The target is a putative P27 family phage terminase small subunit from Alphaproteobacteria.

Target sequence: MNKPRQPRYADIFRGDAEKEAEAKAVWHEVVGELDEKGLITETRLKIADRYARACAEYAVLYPIAASEGPVKTGPNGGDVFNFNWSACEKLNDRMAKFEDQLRLDLRHSDVSEKPAPANPTKADDYLD

Starting nanobody, numbered sequentially rather than by an antibody scheme: QLQLQESGPGLVKPSETLSLTCTVSGGSVSHRRRFWGWIRQPPGKGLEWIGHIFNLKHTRYNPSLENRVTISVDTSKNQFSLKLSSVTAADTAVYYCARLPHGSAIYLSPGADYRGQGTLVTVSS

The two are predicted to dock like this:
Amino acid sequence: MNKPRQPRYADIFRGDAEKEAEAKAVWHEVVGELDEKGLITETRLKIADRYARACAEYAVLYPIAASEGPVKTGPNGGDVFNFNWSACEKLNDRMAKFEDQLRLDLRHSDVSEKPAPANPTKADDYLD
Amino acid sequence: QLQLQESGPGLVKPSETLSLTCTVSGGSVSHRRRFWGWIRQPPGKGLEWIGHIFNLKHTRYNPSLENRVTISVDTSKNQFSLKLSSVTAADTAVYYCARLPHGSAIYLSPGADYRGQGTLVTVSS
């Protein structure tokens, strides 16, 4: 079986080498784990790509948000919610959902043997 | 299957440094997007988050402890560690190493995705 091709993160994150490197690292970690478990499917590869992109955004944004805290001084001197913090919380939610769909933590998937609702070859032109 | 195991001295003298190591098996401390950290439970009290490390370098600590805490990672041994300096009897607790939920340590939640068995550390003369 041929190795799945990585998305073109250099194009996706043009001008942001840190996000590009993080997405590449996450993609290889995740696809490697899926391959080891025999879980590679076209659908899971698309989810792995979304996950890698979310992780890249999170890795760059988290240190900034963490240093600023959930509340910051707004332009008028009052307290406002930190949008970087809120973005990190949304990214966390997305990453947790993708991890569940990718079965990256088999303990949480426990013993469910539901057939994957794997159907469709409609994404059969997974490009490249 | 991910497993975490605490190790270190169970008895520490006041004013000294508490030092614990967590050995990770069935997973890697180098995996990005994971929070590795420490929580503790003093006798008769609830769980308290101590701190974590994210992406091998970004640390955050409980504000009440932050000037005494250091968390670090040794990727070659697949371990991460806790150092808590200048301990007192108030630092007596069961210490757990853990993999923590994504990014929510800022709410000081002591929850954990995975947790070791815990090790009792007593601070006593």

Every structure and every effect on binding described here is a computational prediction, not a measurement.

What does Arg60Phe, in the binder's CDR2, do to the starting design? The modelled interface stays about as good. Arginine lies against target Ala66 and hydrogen bonds to its backbone. In a shifted pose, phenylalanine gives up that bond but touches target Tyr62, Pro63 and Ala66, which may be an even trade. The starting design remains the parent sequence, the best so far and the basis of the next candidate.

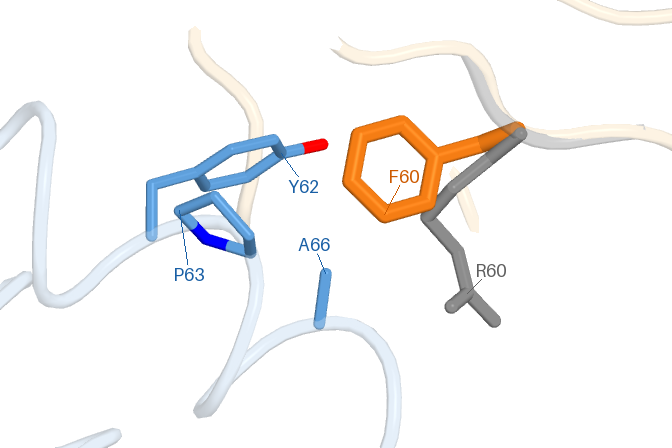
Arg60Phe near target Tyr62, Pro63 and Ala66, with the old binder laid onto the new pose, the old side chain gray, the new one orange and target residues blue. Each close-up shows one of several predicted models, with close polar atoms joined by dashes; the text follows the consensus of the predictions, so the two can differ.

How does Tyr114Thr in CDR3 fare? It makes no appreciable difference and is not kept. Tyrosine only grazes target Asp105 and Arg107, and threonine finds no lasting partner. As the binder moves, its Lys57 gains a salt bridge to target Glu18, perhaps offsetting two losses: the bridge from binder Arg99 to target Asp105 and the hydrogen bond from binder His102 to target Glu99.

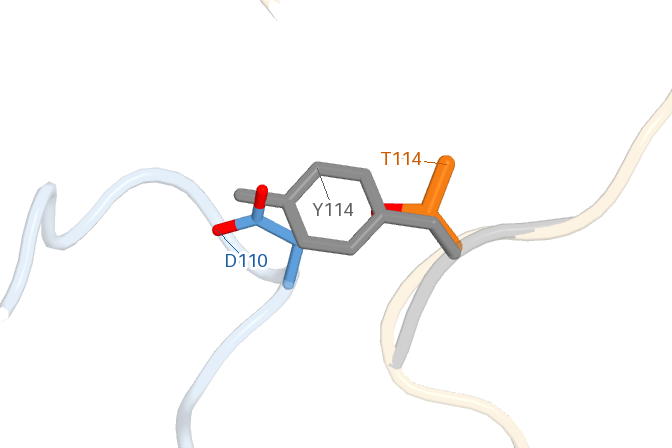
Tyr114Thr with target Asp110, the old binder superimposed on the new pose.

What about an acid at the same position, Tyr114Glu? Again the modelled interface holds level, and the parent sequence stands. Glutamate makes no stable contact in place of tyrosine's faint ones, and the altered pose breaks the salt bridge between binder Arg99 and target Asp105. Neither the ring nor that bridge appears essential.

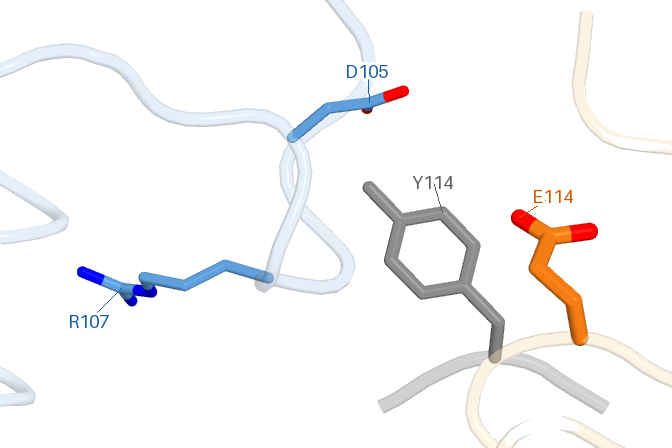
Tyr114Glu beside target Asp105 and Arg107.

What follows from reversing a CDR3 charge with Arg99Glu? The modelled interface deteriorates, so the mutation is dropped. Arginine pairs with target Asp105, whereas the glutamate candidate cannot be placed reliably on the target. Since earlier candidates lose this bridge without harm, repulsion between the acids or a disturbed loop is a likelier cause than the missing bridge alone.

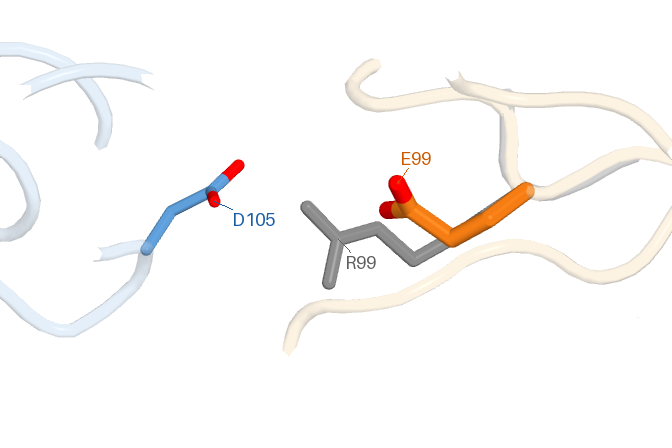
Arg99Glu and target Asp105, with the candidate laid onto the earlier design's pose.

How does CDR1 respond to Ser30Tyr? This candidate's modelled interface deteriorates, and serine stays. The small serine just brushes target Glu29, and with tyrosine the binding arrangement becomes uncertain. A large ring may be hard to accommodate at this edge, though there are no dependable new contacts to confirm it.

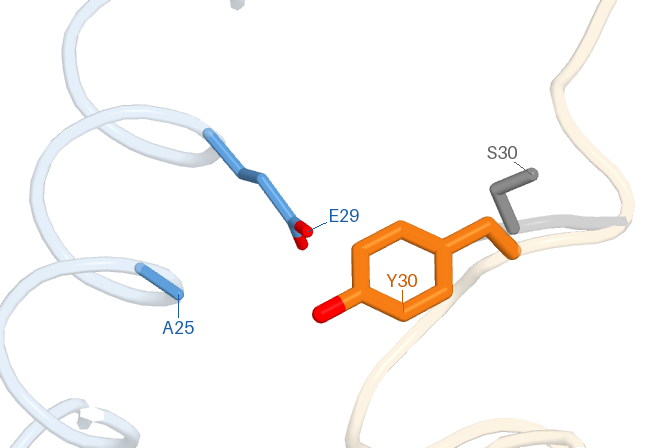
Ser30Tyr near target Ala25 and Glu29, with the candidate superimposed on the earlier design's pose.

What happens with His102Arg in CDR3? The modelled interface improves. Histidine rests against target Asn92 and Met95 and hydrogen bonds to target Glu99. Arginine keeps those neighbours, reaches target Tyr58, hydrogen bonds to Asn92 and forms a salt bridge with Glu99. Its long stem and charged tip seem well matched to this partly nonpolar, partly acidic patch. The pose also adjusts, bringing binder Arg33 against target Val26 and letting binder Tyr107 hydrogen bond to target Glu89. This candidate becomes the parent sequence.

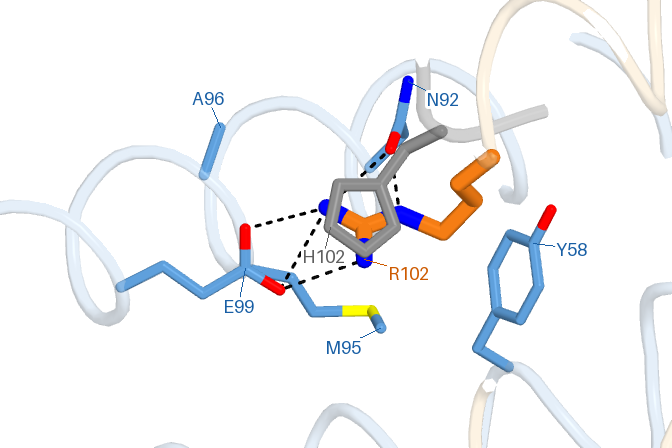
His102Arg among target Tyr58, Asn92, Met95, Ala96 and Glu99.

What is the effect of Ser30Thr in CDR1? The modelled interface is essentially unchanged, and the mutation is not carried forward. Threonine, like serine, only skims target Glu29, so its extra methyl group apparently neither helps nor obstructs.

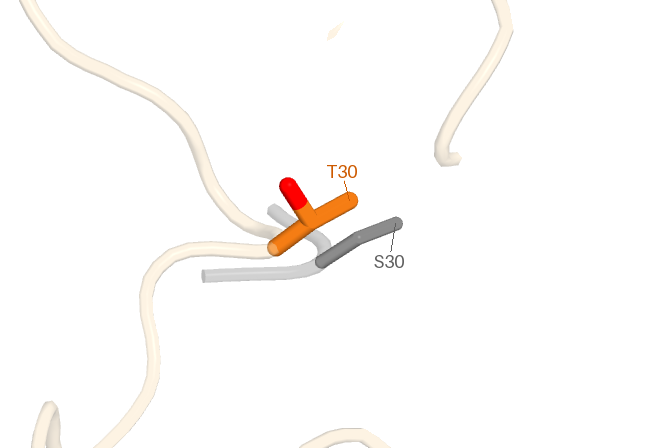
Ser30Thr, with no target residue near enough to be drawn.

How do CDR1 and CDR2 take the pair Arg32Lys/Phe54Tyr? The modelled interface deteriorates sharply, and the pair is set aside. In the parent sequence, Arg32 lies along target Glu22, Ala25 and Glu29, with a salt bridge to Glu22 and a backbone hydrogen bond to Glu29. Binder Phe54 sits against target Tyr58, Ala59 and Tyr62. Although both mutations look conservative, no trustworthy pose emerges, and this candidate cannot tell us which is responsible.

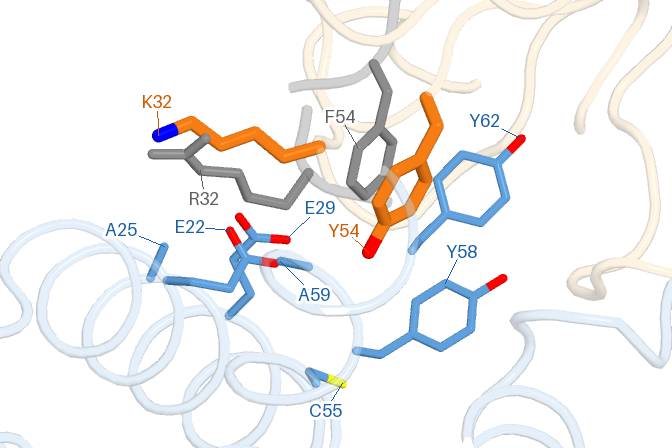
Arg32Lys/Phe54Tyr with target Glu22, Ala25, Glu29, Cys55, Tyr58, Ala59 and Tyr62.

What comes of exchanging one positive residue for another in Arg102Lys? The modelled interface deteriorates, so arginine is retained. Lysine keeps the salt bridge to target Glu99 in a shifted pose, but loses the packing with target Tyr58, Asn92 and Met95 and the hydrogen bond to Asn92. Charge seems to be only part of the story, with arginine's broad, flat guanidinium group probably supplying the rest.

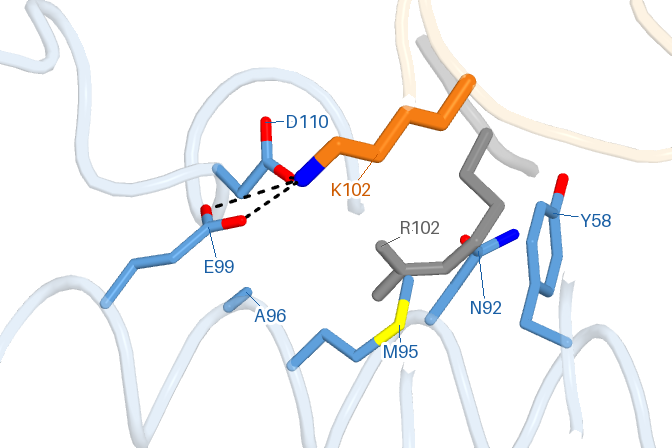
Arg102Lys with target Tyr58, Asn92, Met95, Ala96, Glu99 and Asp110.

Where does Asp113Gln in CDR3 leave the design? It comes out about even with the parent sequence, which stays in place. Aspartate leans on target Arg107, while glutamine, after the binder moves, makes only glancing contact with target Leu106, His108 and Val111. This stretch of the target seems to ask little of position 113.

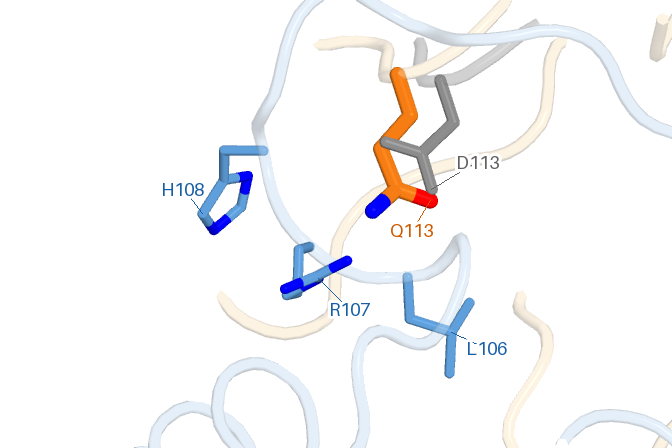
Asp113Gln beside target Leu106, Arg107 and His108.

How does a nonpolar side chain perform in Arg102Leu? A large deterioration of the modelled interface follows, and leucine is rejected. The candidate has no well-defined placement on the target. Leucine is shorter than arginine and can form neither the salt bridge to target Glu99 nor the hydrogen bond to target Asn92, which plausibly removes an anchor.

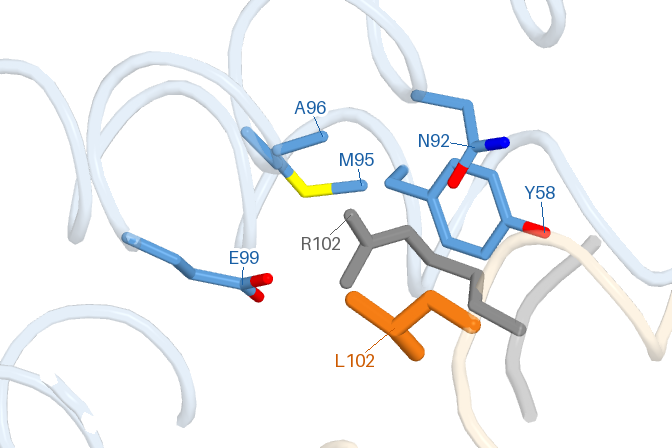
Arg102Leu among target Tyr58, Asn92, Met95, Ala96 and Glu99.

What does Arg60Val bring to CDR2? Here the modelled interface deteriorates, and the parent sequence is kept. Valine touches target Pro63 but loses arginine's packing and backbone hydrogen bond at target Ala66. In the new pose, binder His31 and Arg33 make polar contacts with target Glu33, and binder His52 settles against target Tyr62. However, binder Arg33 leaves target Tyr51 and Cys55, and binder Phe35 leaves target Tyr58. Given that phenylalanine is tolerated, a short, branched side chain may lack the reach to steady this end of the interface.

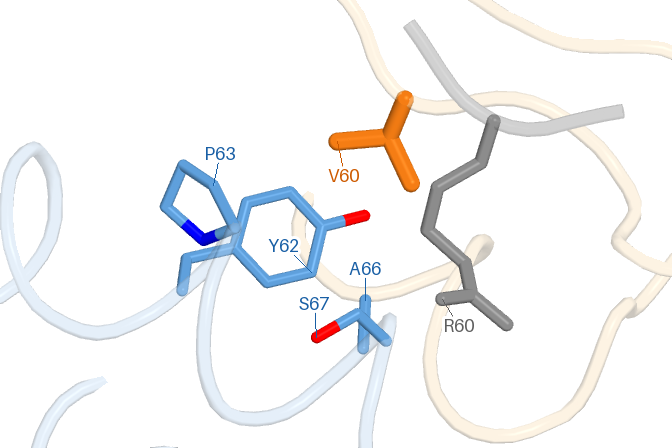
Arg60Val near target Tyr62, Pro63, Ala66 and Ser67.

What results from Arg33Trp/Ala105Tyr, which adds rings to CDR1 and CDR3? The modelled interface deteriorates severely, and neither mutation is kept. Arg33 contacts target Val26, Tyr51 and Cys55, with a salt bridge to target Glu29 and a hydrogen bond to Tyr51, while binder Ala105 scarcely reaches target Tyr62. With both rings present, no convincing pose is found. Crowding is a reasonable guess, but it could arise at either site.

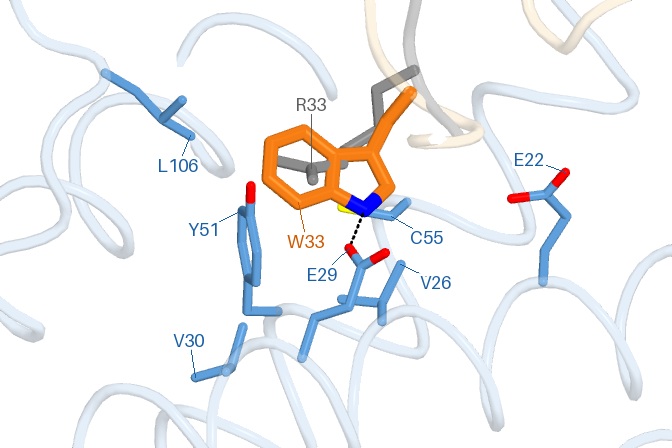
Arg33Trp with target Glu22, Val26, Glu29, Val30, Tyr51, Cys55 and Leu106.

How does the aromatic mutation Arg102Phe compare with the parent sequence? Its modelled interface deteriorates greatly, so Arg102 remains. As with leucine, arginine's contacts with target Tyr58, Asn92, Met95 and Glu99 give way to an uncertain pose. The five residues seen here suggest that the site needs a hydrogen bond donor, preferably a long and positively charged one.

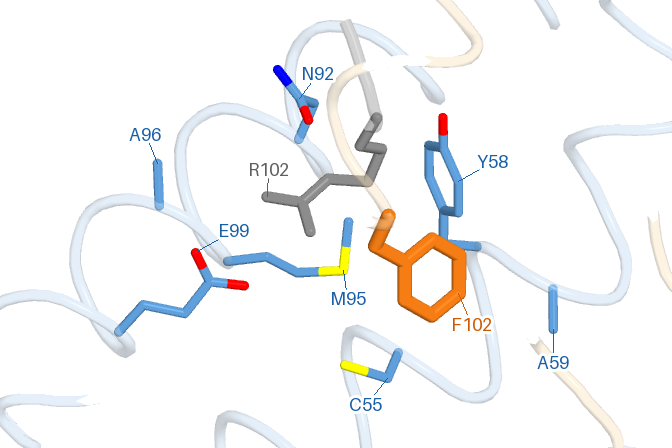
Arg102Phe with nearby target residues including Tyr58, Asn92, Met95 and Glu99.

What does Arg33Tyr do on its own? The modelled interface deteriorates markedly, and the candidate is discarded. Tyrosine gives up arginine's links to target Val26, Glu29 and Tyr51. It nestles instead among target Glu22, Cys55, Tyr58, Ala59 and Met95, hydrogen bonding to Glu22 and the Cys55 backbone. Meanwhile, binder His31 loses its contact with target Glu29, binder Arg32 loses its backbone hydrogen bond there, and binder Phe35 parts from target Tyr58. The ring appears to win its own contacts by displacing the rest of CDR1.

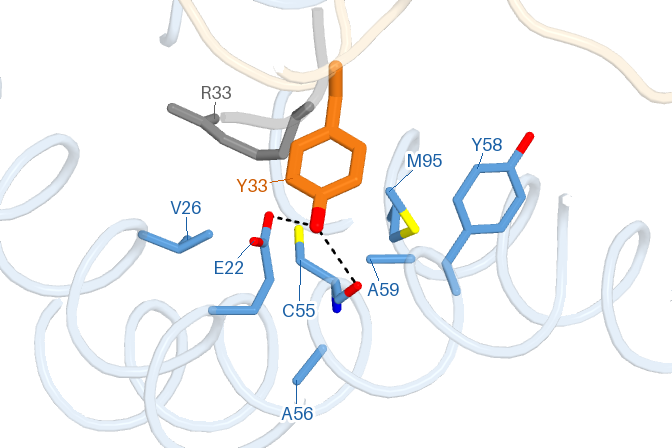
Arg33Tyr among target residues including Glu22, Cys55, Tyr58, Ala59 and Met95.

How does Ile106Phe in CDR3 turn out? With this mutation the modelled interface improves. Isoleucine touches target Tyr62 and Trp85, and phenylalanine, in an adjusted pose, keeps both while extending to target Cys88 and Glu89. A broad ring probably covers this aromatic helical surface more fully. Phe106 joins Arg102 in the parent sequence.

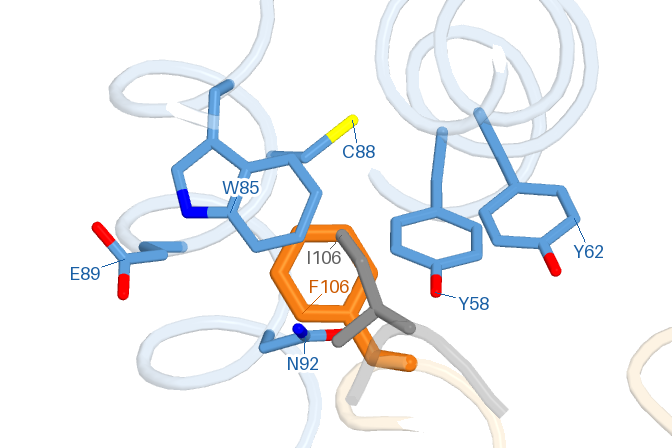
Ile106Phe with target Tyr58, Tyr62, Trp85, Cys88, Glu89 and Asn92.

What is the outcome of Arg60Val/Ala105Ile, in CDR2 and CDR3? The modelled interface deteriorates steeply, and the parent sequence stays as it is. Valine touches target Tyr62 as well as arginine's partner Ala66, while isoleucine fails to keep even alanine's slight contact with Tyr62. The binder shifts, separating its His31 from target Glu29 and costing both the Phe106 packing and the Tyr107 hydrogen bond at target Glu89. Valine alone is unfavourable in an earlier background, and extra bulk at 105 may unsettle CDR3, but their shares cannot be separated.

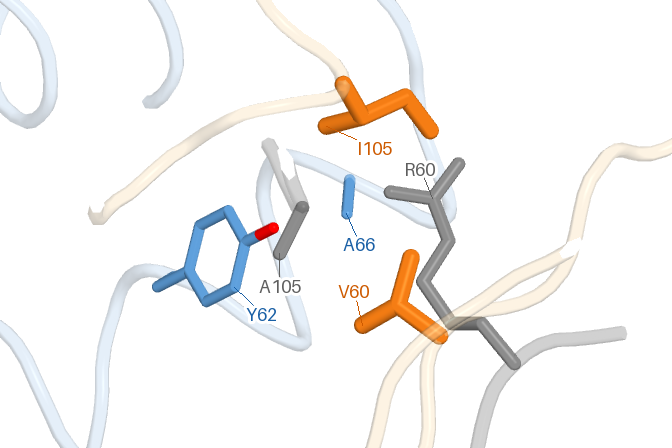
Arg60Val/Ala105Ile beside target Tyr62 and Ala66.

What happens when CDR1 and CDR2 receive Arg33Asn/Phe54Tyr? The modelled interface improves, and both mutations enter the parent sequence. Asparagine retains only the contact with target Cys55, giving up arginine's interactions with target Val26, Glu29 and Tyr51. Tyrosine covers target Tyr58, Ala59 and Tyr62 just as phenylalanine does, and a change of pose brings binder Arg34 against target Leu106. These contacts do not readily explain the gain, and neither mutation can be credited alone. The presence of Tyr54 here does cast suspicion on Arg32Lys in the earlier pair, although the backgrounds differ.

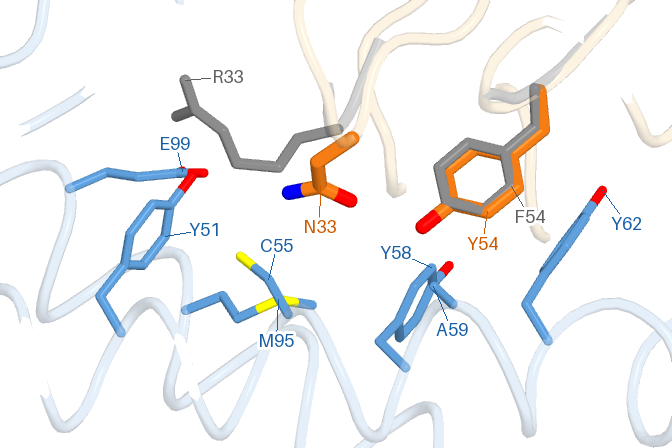
Arg33Asn/Phe54Tyr with target Tyr51, Cys55, Tyr58, Ala59, Tyr62, Met95 and Glu99, the old binder laid onto the new pose.

The best design overall carries Arg33Asn/Phe54Tyr/His102Arg/Ile106Phe. Its modelled interface is confidently predicted and greatly improved over that of the starting nanobody.

Final sequence: QLQLQESGPGLVKPSETLSLTCTVSGGSVSHRNRFWGWIRQPPGKGLEWIGHIYNLKHTRYNPSLENRVTISVDTSKNQFSLKLSSVTAADTAVYYCARLPRGSAFYLSPGADYRGQGTLVTVSS

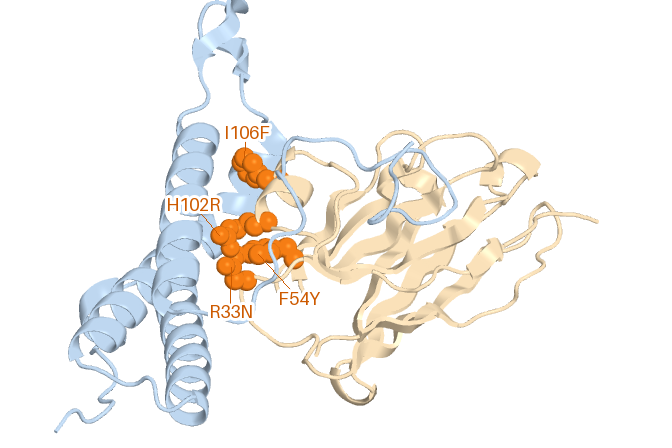
The whole final complex, with the target pale blue, the binder pale orange and the side chains that differ from the start shown as orange spheres.

Against this target, the predictions favor a binder that covers the exposed aromatic residues of the helices with rings and meets the flanking glutamates with arginines. The clearest preference is for arginine at binder position 102, where it combines packing, a hydrogen bond to target Asn92 and a salt bridge to target Glu99. Phenylalanine is preferred to isoleucine at binder position 106, against target Tyr62 and Trp85, with binder Tyr107 next door hydrogen bonding to target Glu89. Binder Phe35 and Tyr54 cover target Tyr58 and Tyr62, and binder Arg32 ties CDR1 to target Glu22 and Glu29. The compact Asn33 is favored in combination with Tyr54, and binder position 60 does best with a large side chain, either arginine or phenylalanine.

On the binder, the predictions argue against lysine and especially nonpolar residues at 102, aromatic rings at 30 or 33, valine at 60 and glutamate at 99. Lysine at 32 and larger residues at 105 also deserve caution, though they appear only in paired mutations. Positions 113 and 114 tolerate the changes tried but offer no predicted gain in binding.